The patch of target that this antibody Fv covers is helical and mixed in character: small greasy residues sit among arginines, a lysine, a glutamate and a histidine. The target is a PqqD family chaperone for lasso peptide biosynthesis, from Actinomycetes. Proteins of this family typically recognise the leader segment of a precursor peptide.

The target sequence: MSFSLAPHVSMTDMGQSLVLLNERSGGYWLLNATGAVVVRLLLQGVSVPEVVAQLGRSHPASVHRIPTDVEKLLVSLREARVVTP

On that patch, V48, P49, V52, V63 and P67 offer greasy contact, while R57, H64, R65, E71 and K72 offer charge and hydrogen bonds. The aim is to learn which binder side chains suit which part.

All the structures and binding outcomes described here are computational predictions, not laboratory measurements. Whether any of these designs truly binds is unknown. Residues are numbered sequentially along each chain, and each candidate is compared with the incumbent, the best design so far.

The first incumbent, heavy chain then light: VH: DVQLQESGPSLVKPSQTLSLTCSVTGDSVSTDGASWIRKFPGNRLEYMGYVGLQYYKLYNPSLKSRISITRDTSKNQYYLDLNSVTTEDTATYYCANGEWDYWGQGTLVTVSA VL: DIVLTQSPATLSVTPGNSVSLSCRASQSIDKGLHWYQQKSHESPRLLIKAVSELVSGIPSRFSGSGSGTDFTLSINSVETEDFGMYFCQQVYNLPWTFGGGTKLEIK

Predicted structure:
């Protein structure tokens, strides 16, 4: 199964950040720079372990927290129904 | 305060499985994952691996065929299993929290016939 | 594997003087370097993350600098509690390797 935006959800690139908009409900979610990187990489087909590795190289002071932060982000996006699976 | 404590056998025979437990008490920092690190005689440190919140796992490639790191959230414990040990696995084994700012006291495991 | 070479192996210093400890990486690791202290019979203690980010509770006499392949831990006005082993760790590529350590001892 590949990672994708949920039905009716569009993505707007805001430079370092990212907005996910449900075009039917009008709900939106602003992703900060780190969240935007995660979503962009997953949409490109990069695996979660590789996303974690890439973030660790760009954020070395936080390498110990990155796996947990990515897991929490994915849970929140799924609960908001803006991504699948 | 977070406290971590390693427990398990201090002597293991070659070819057996080394099994250690890391028990965590105190504040909820233990829910962010844990790492295992070992220190060999001669002061060489080796990062062994990590287990995260939702079964994310990271293993040192040199150990990948022999290592398993697991957790039991109901007991607030993390586990290290290292298969097929040799005398070269003699070391002090530490567990550390997800931030690496709290470490257990370490437990010396000797592998000897 | 990325090799970290720490020098000197032993550094003798009179309390009150300042010292610098070197860690050199076999390839560029950008700013992916942590520093630890380990005193006798104690667990390692994280001092500095990402070259220069001092961990909460660590005295300000500790500082770090460098990037790429050459890194330095500096201790300004060494105190008697600072004697012990110091390790660098790279967190750039797996496996996250450690240096061989520098022993800081009283002169």
């Amino acid at each position: 199964m590949s990672f994708s935006l949920a039905p009716h959800v569009s993505m707007t690139d805001m430079g370092q950040s990212l907005v996910l908009l449900n075009e039917r409900s009008g709900g939106y979610w602003l992703l900060n720079a780190t969240g935007a990187v995660v979503v962009r990489l997953l949409l490109q087909g990069v695996s979660v372990p590789e996303v974690v590795a890439q973030l660790g190289r760009s954020h070395p002071a936080s390498v110990h927290r990155i796996p947990t932060d990515v897991e929490k982000l994915l849970v929140s996006l799924r609960e908001a129904r803006v991504v699948t699976p | 305060d977070v406290q971590l404590q390693e427990s398990g056998p201090s002597l293991v025979k070659p070819s057996q499985t080394l099994s250690l437990t890391c028990s965590v008490t105190g504040d909820s920092v233990s829910t962010d994952g844990a790492s295992w690190i070992r220190k060999f005689p001669g002061n060489r440190l080796e990062y062994m691996g990590y287990v995260g919140l939702q079964y994310y796992k990271l293993y040192n490639p040199s150990l990948k065929s022999r290592i398993s790191i697991t957790r039991d959230t109901s007991k607030n414990q993390y586990y290290l299993d290292l298969n097929s040990v040799t005398t070269e696995d003699t070391a002090t084994y530490y567990c550390a929290n997800g931030e690496w700012d709290y470490w257990g006291q370490g437990t010396l495991v000797t592998v000897s016939a | 594997d990325i090799v970290l070479t720490q020098s000197p192996a032993t550094l003798s210093v009179t309390p009150g003087n300042s010292v610098s400890l070197s860690c050199r990486a076999s390839q560029s690791i950008d700013k992916g370097l942590h520093w630890y202290q380990q005193k006798s019979h104690e667990s390692p203690r994280l001092l500095i993350k990402a070259v220069s980010e001092l961990v909460s509770g660590i005295p300000s006499r500790f500082s770090g600098s460098g990037s790429g392949t050459d890194f330095t831990l500096s201790i300004n006005s060494v105190e008697t509690e600072d004697f012990g082993m110091y390790f660098c760790q790279q967190v750039y590529n797996l496996p996250w390797t450690f240096g061989g350590g520098t022993k800081l001892e009283i002169k």

Q: The first candidate carries two mutations in the first heavy-chain loop, CDR-H1: heavy T31S/D32N. The starting design has no reliable modelled pose, so what its T31 and D32 touch can't be said. What do a slightly smaller hydroxyl residue and the loss of a negative charge do?

A: The candidate scores above the starting design and becomes the incumbent. There is now a pose to read: the backbone of heavy S31 hydrogen-bonds to target K72, while heavy N32 has no lasting contact. Without an earlier pose to compare, the contacts don't explain the gain, and the two mutations can't be separated.

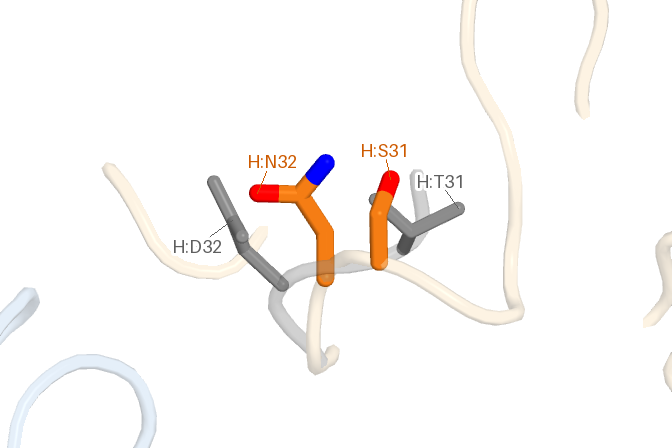
Heavy T31S and D32N in close-up, the old binder laid onto the new pose, with old side chains gray, new ones orange and blue kept for target residues, none of which is close enough to be drawn. Only one of the repeated predictions is pictured each time, with dashes for its possible hydrogen bonds; the discussion ignores those that don't recur across predictions.

Q: Next comes a single mutation in the third light-chain loop, CDR-L3: light L94Q. The leucine has no stable contact with the target. Does swapping a greasy side chain for a polar one matter there?

A: Computed binding goes up, and the mutation is carried forward. Light Q94 still makes no steady contact of its own, but its neighbour, light N93, now hydrogen-bonds to target R57. Perhaps the polar residue lets the loop settle differently; that is a guess from the neighbour's behaviour.

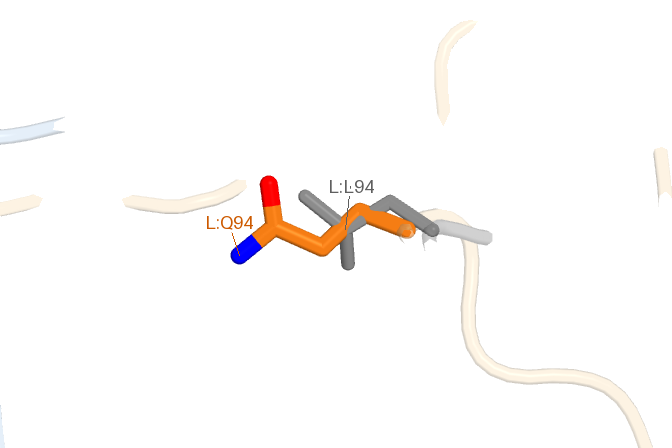
Light L94Q in close-up, with no target residue close enough to be drawn.

Q: In CDR-H3, heavy G98 only grazes target H64 and R65. Heavy G98D puts a negative charge in that spot, near a basic stretch of the target. What does it bring?

A: No clear change: the candidate ranks level with the incumbent, which stays. Heavy D98 does gain a hydrogen bond to target T68, as a polar side chain can where glycine has none. In the prediction, that one bond doesn't translate into a better design.

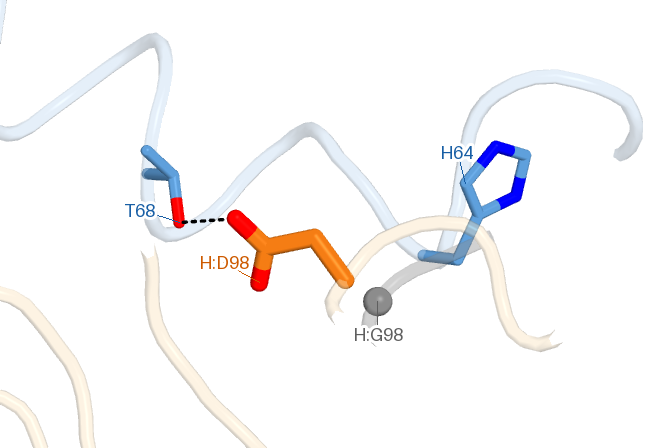
Heavy G98D in close-up, with target H64 and T68.

Q: Light Y92, in CDR-L3, lies against target R57. Light Y92D trades its aromatic ring for a short acid, which could in principle pair with the arginine. Is charge a fair exchange for the ring?

A: This candidate underperforms in silico, and the incumbent remains. Light D92 makes only slight contact with R57, and the hydrogen bond from light N93 to R57 disappears too. The likely reason is size: the acid has the right charge but covers far less of the arginine than tyrosine does.

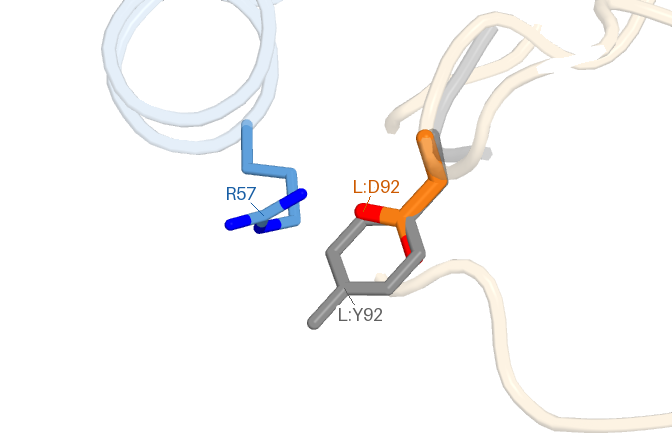
Light Y92D in close-up, with target R57.

Q: Heavy E99, in CDR-H3, looks busy. It hydrogen-bonds to target H64, forms a salt bridge with R65 and rests against both. What happens with heavy E99G, which removes the side chain altogether?

A: The score hardly moves, so the incumbent stays. Heavy G99 keeps just a light touch on H64. The contacts don't explain why losing so much costs so little; one possibility is that burying the glutamate's charge cancels much of what its bonds give back.

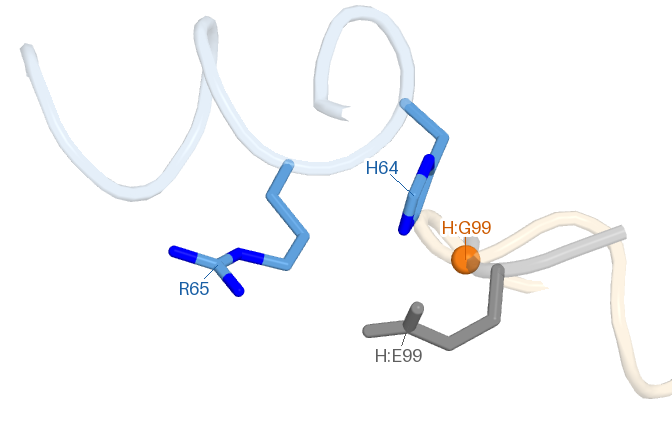
Heavy E99G in close-up, with target H64 and R65.

Q: Three mutations now come together: heavy G33Y in CDR-H1, and heavy Y50F and G52V in CDR-H2. In the incumbent, G33 skims target T68, G52 skims E71, and Y50 packs against P67 while hydrogen-bonding to T68. Does more greasy bulk help?

A: The trio is expected to hurt, and it is set aside. Heavy Y33 hydrogen-bonds to the backbone of H64, V52 packs against P67 and E71, and F50 still covers P67. But F50 has no hydroxyl with which to reach T68. Elsewhere, heavy L53 loses its backbone bond to E71 and its packing on K72, and heavy Y56 loses its backbone bond to E71. The new bulk may have displaced the loop, though no single mutation can be blamed.

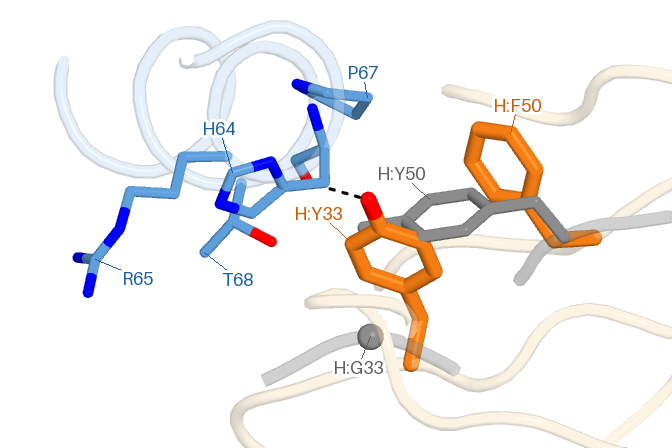
Heavy G33Y and Y50F in close-up, with target H64, R65, P67 and T68.

Q: Heavy L53, in CDR-H2, packs against target T68, E71 and K72, and its backbone hydrogen-bonds to E71. Light W96, in CDR-L3, packs against V63. How does the pair heavy L53Q and light W96Y fare?

A: It ranks about even with the incumbent, which holds its place. Heavy Q53 keeps the backbone bond and some packing on E71, and light Y96 still covers V63. Heavy Y55 gains contact with L74, while heavy E99 loses its bond to H64. A likely reading is that the main contacts at both positions survive a more polar side chain.

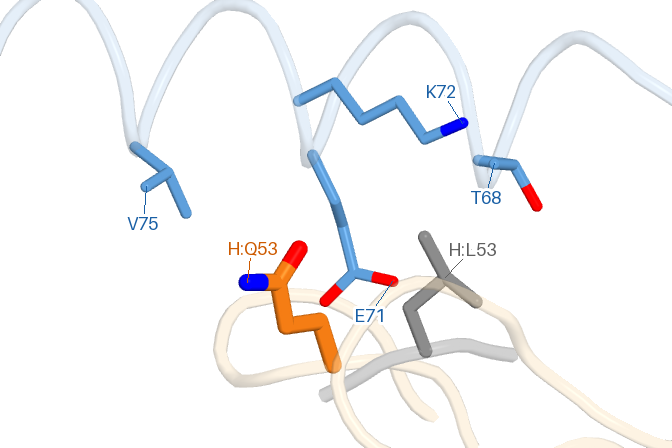
Heavy L53Q in close-up, with target T68, E71, K72 and V75.

Q: Another CDR-H2 trio follows: heavy Y50H/G52F/Y56A. Y50 and G52 touch the target as before, on P67, T68 and E71. Y56 packs against P49, V52, P67 and E71, and its backbone hydrogen-bonds to E71. Can the loop absorb all three?

A: The candidate scores far below the incumbent and is dropped. The model no longer offers a trustworthy pose, so there are no new contacts to read. Alanine is much too small to replace the broad cover of Y56, which may be part of the cause, but the three mutations can't be told apart.

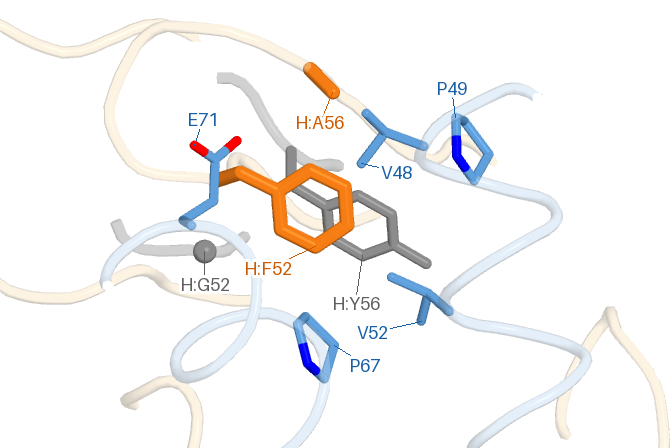
Heavy G52F and Y56A in close-up, with target V48, P49, V52, P67 and E71.

Q: On the light chain, K49 is a framework residue beside CDR-L2 that packs against target A61 and H64. E53, within CDR-L2, just brushes A61. What does the greasier pair light K49W/E53M do?

A: Computed binding goes down sharply, and the incumbent stays. Here too the predicted pose is lost. Tryptophan is much bulkier than lysine and may not fit in the same space, but the pair leaves open which mutation does the damage.

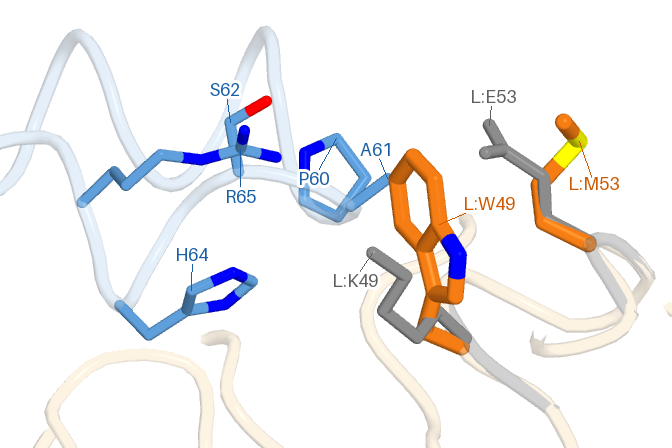
Light K49W and E53M in close-up, the variant laid onto the earlier design's pose, with target P60, A61, S62, H64 and R65.

Q: Four heavy-chain mutations now go in at once: V29I and L53Q with G98D and E99G. V29, in CDR-H1, has no steady contact. L53 packs on T68, E71 and K72 with its backbone bond to E71, G98 grazes H64 and R65, and E99 bonds to both of those. Do they add up to anything?

A: They do: the candidate outperforms the incumbent by a wide margin in silico and replaces it. Heavy D98 now forms a salt bridge with R65 and a hydrogen bond to T68, while G99 makes faint contact and Q53 keeps its backbone bond to E71. I29 touches nothing steadily. Heavy N32 gains a bond to K72, Y50 one to the backbone of T68, and Y55 contact with L74; heavy W100 gives up V63. Perhaps the acid serves R65 better from position 98 once 99 is bare, though the four mutations share the credit.

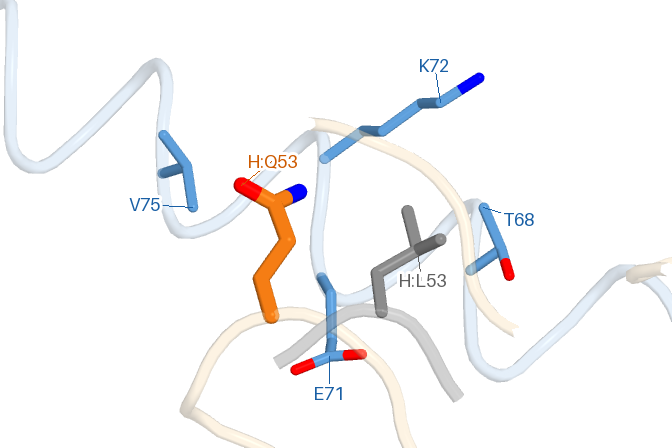
Heavy L53Q in close-up, with target T68, E71, K72 and V75.

Q: Heavy Y50 now packs on P67 and hydrogen-bonds to both the side chain and the backbone of T68. Heavy Y50N, tested alone, keeps a polar group but loses the ring. Is polarity enough?

A: The candidate ranks far lower, and the incumbent is kept. Heavy N50 has no steady contact at all. Heavy Y55 also leaves V75, and D98 loses its salt bridge and packing with R65. Asparagine is probably too short to do tyrosine's job here.

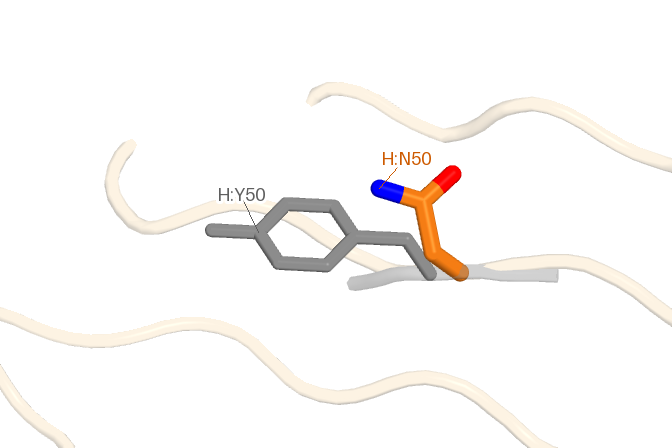
Heavy Y50N in close-up, the old binder laid onto the new pose, with no target residue close enough to be drawn.

Q: Heavy Q54, in CDR-H2, meets the target through a backbone hydrogen bond to E71. Heavy Q54K adds a positive charge near that glutamate. Does it pay?

A: It scores below the incumbent, which stays. The backbone bond to E71 is unchanged, and the lysine side chain adds no contact. Light K49 gains packing on H64, but heavy D98 loses its salt bridge and packing with R65, and light Q89 its hydrogen bond to H64. The contacts at position 54 don't explain the drop; the losses are all elsewhere.

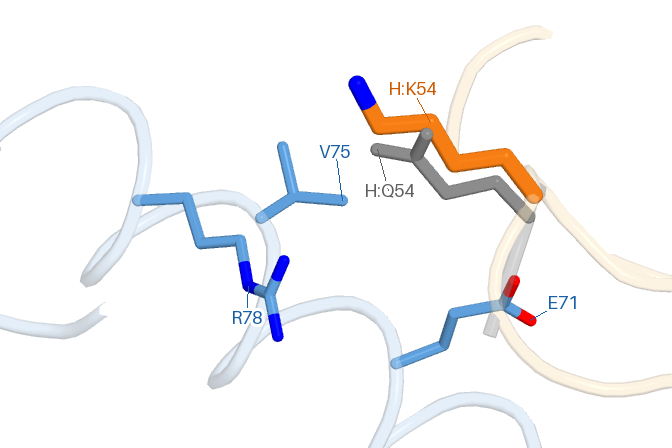
Heavy Q54K in close-up, with target E71, V75 and R78.

Q: Heavy W100, in CDR-H3, packs against target H64, and light D30, in CDR-L1, has no steady contact. What do heavy W100M and light D30E do together?

A: Nothing decisive: the two designs are predicted to be near equals, and the incumbent remains. Heavy M100 still packs on H64, and light E30 lightly meets R57. Heavy N32 loses its bond to K72, Y50 its bond to the T68 backbone, and D98 its packing on R65. Methionine is also greasy, which probably lets it stand in for tryptophan.

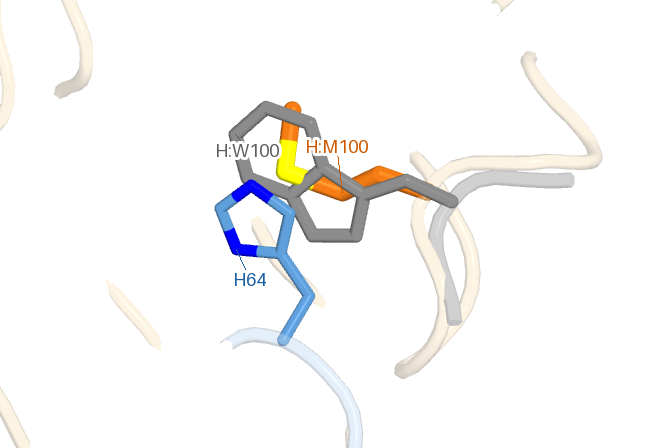
Heavy W100M in close-up, with target H64.

Q: Heavy G33A/Y50Q comes with light Y92E. G33 skims T68, Y50 holds P67 and T68, and light Y92 lies on R57. Can longer polar side chains replace the two tyrosines?

A: The candidate is expected to be far weaker, and it goes no further. No dependable pose survives. Losing two aromatic rings that cover the target is a plausible cause, but the trio doesn't show how much each mutation contributes.

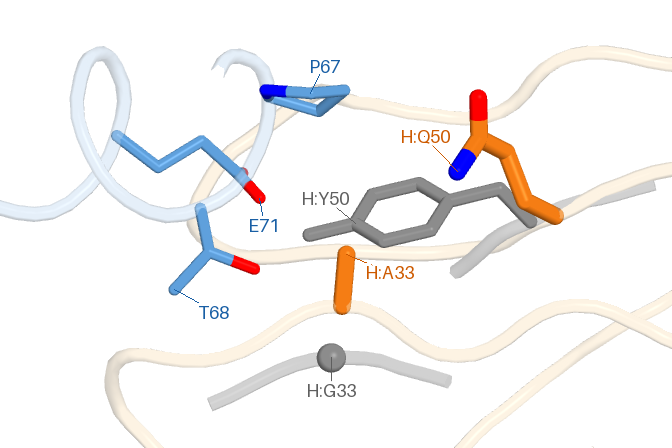
Heavy G33A and Y50Q in close-up, the variant laid onto the earlier design's pose, with target P67, T68 and E71.

Q: Heavy Q54K and W100M now join light W96Y. Q54 bonds to E71 through its backbone, W100 packs on H64, and W96 packs on V63 and H64. What does the combination give?

A: It ranks higher than the incumbent and takes its place. All three new residues keep the partners of the old ones. Heavy N32 loses its bond to K72, Y50 its bond to the T68 backbone, and Y55 its packing on V75, so the contacts don't account for the gain. It belongs to the combination.

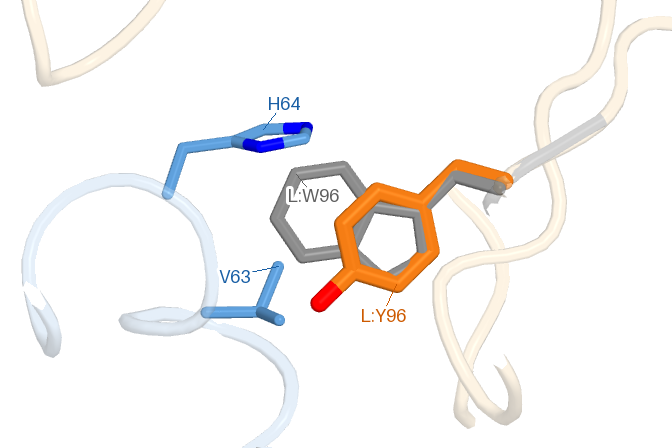
Light W96Y in close-up, with target V63 and H64.

That last candidate is the best design overall, and it is predicted to be far better than the starting point. Its sequence, heavy chain then light: VH: DVQLQESGPSLVKPSQTLSLTCSVTGDSISSNGASWIRKFPGNRLEYMGYVGQKYYKLYNPSLKSRISITRDTSKNQYYLDLNSVTTEDTATYYCANDGMDYWGQGTLVTVSA VL: DIVLTQSPATLSVTPGNSVSLSCRASQSIDKGLHWYQQKSHESPRLLIKAVSELVSGIPSRFSGSGSGTDFTLSINSVETEDFGMYFCQQVYNQPYTFGGGTKLEIK

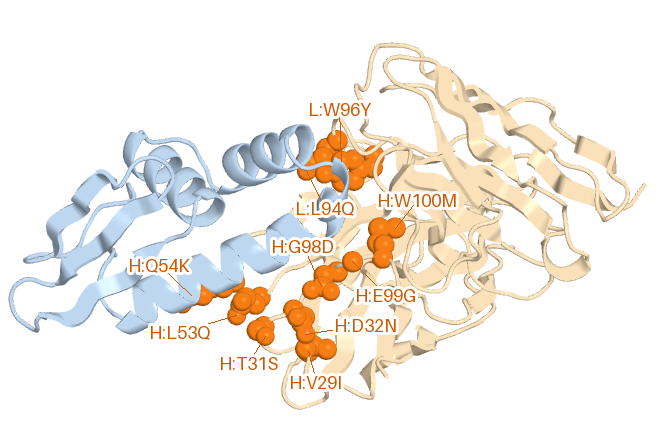
The whole final complex, with the target pale blue, the binder pale orange and the side chains that differ from the start shown as orange spheres.

So what does this target want from a binder? The predictions favor a CDR-H2 built on tyrosines. Heavy Y50 covers P67 and bonds to T68; asparagine alone there is predicted to be very costly, and phenylalanine, histidine and glutamine all appear in losing groups. Heavy Y56 spreads over V48, P49, V52 and P67, and Y55 reaches L74 and R78; Y55 was never varied, and Y56 only within a group. Between them, positions 53 and 54 hold E71 through their backbones, so their side chains seem to have more freedom. Lysine at 54 scores worse alone yet sits in the best combination.

Near R65, an acid at heavy 98 beside a glycine at 99 looks favorable, although neither mutation helps alone. Heavy 100 seems to want a greasy side chain against H64, and either methionine or tryptophan keeps that contact. On the light chain, position 92 favors an aromatic ring over R57, not a short acid, and 96 appears to accept either tryptophan or tyrosine against V63.

The things to avoid are small or purely polar replacements for Y50 and, with less certainty, added bulk at heavy G33 and G52 or a change to light K49, since those were only tried in company.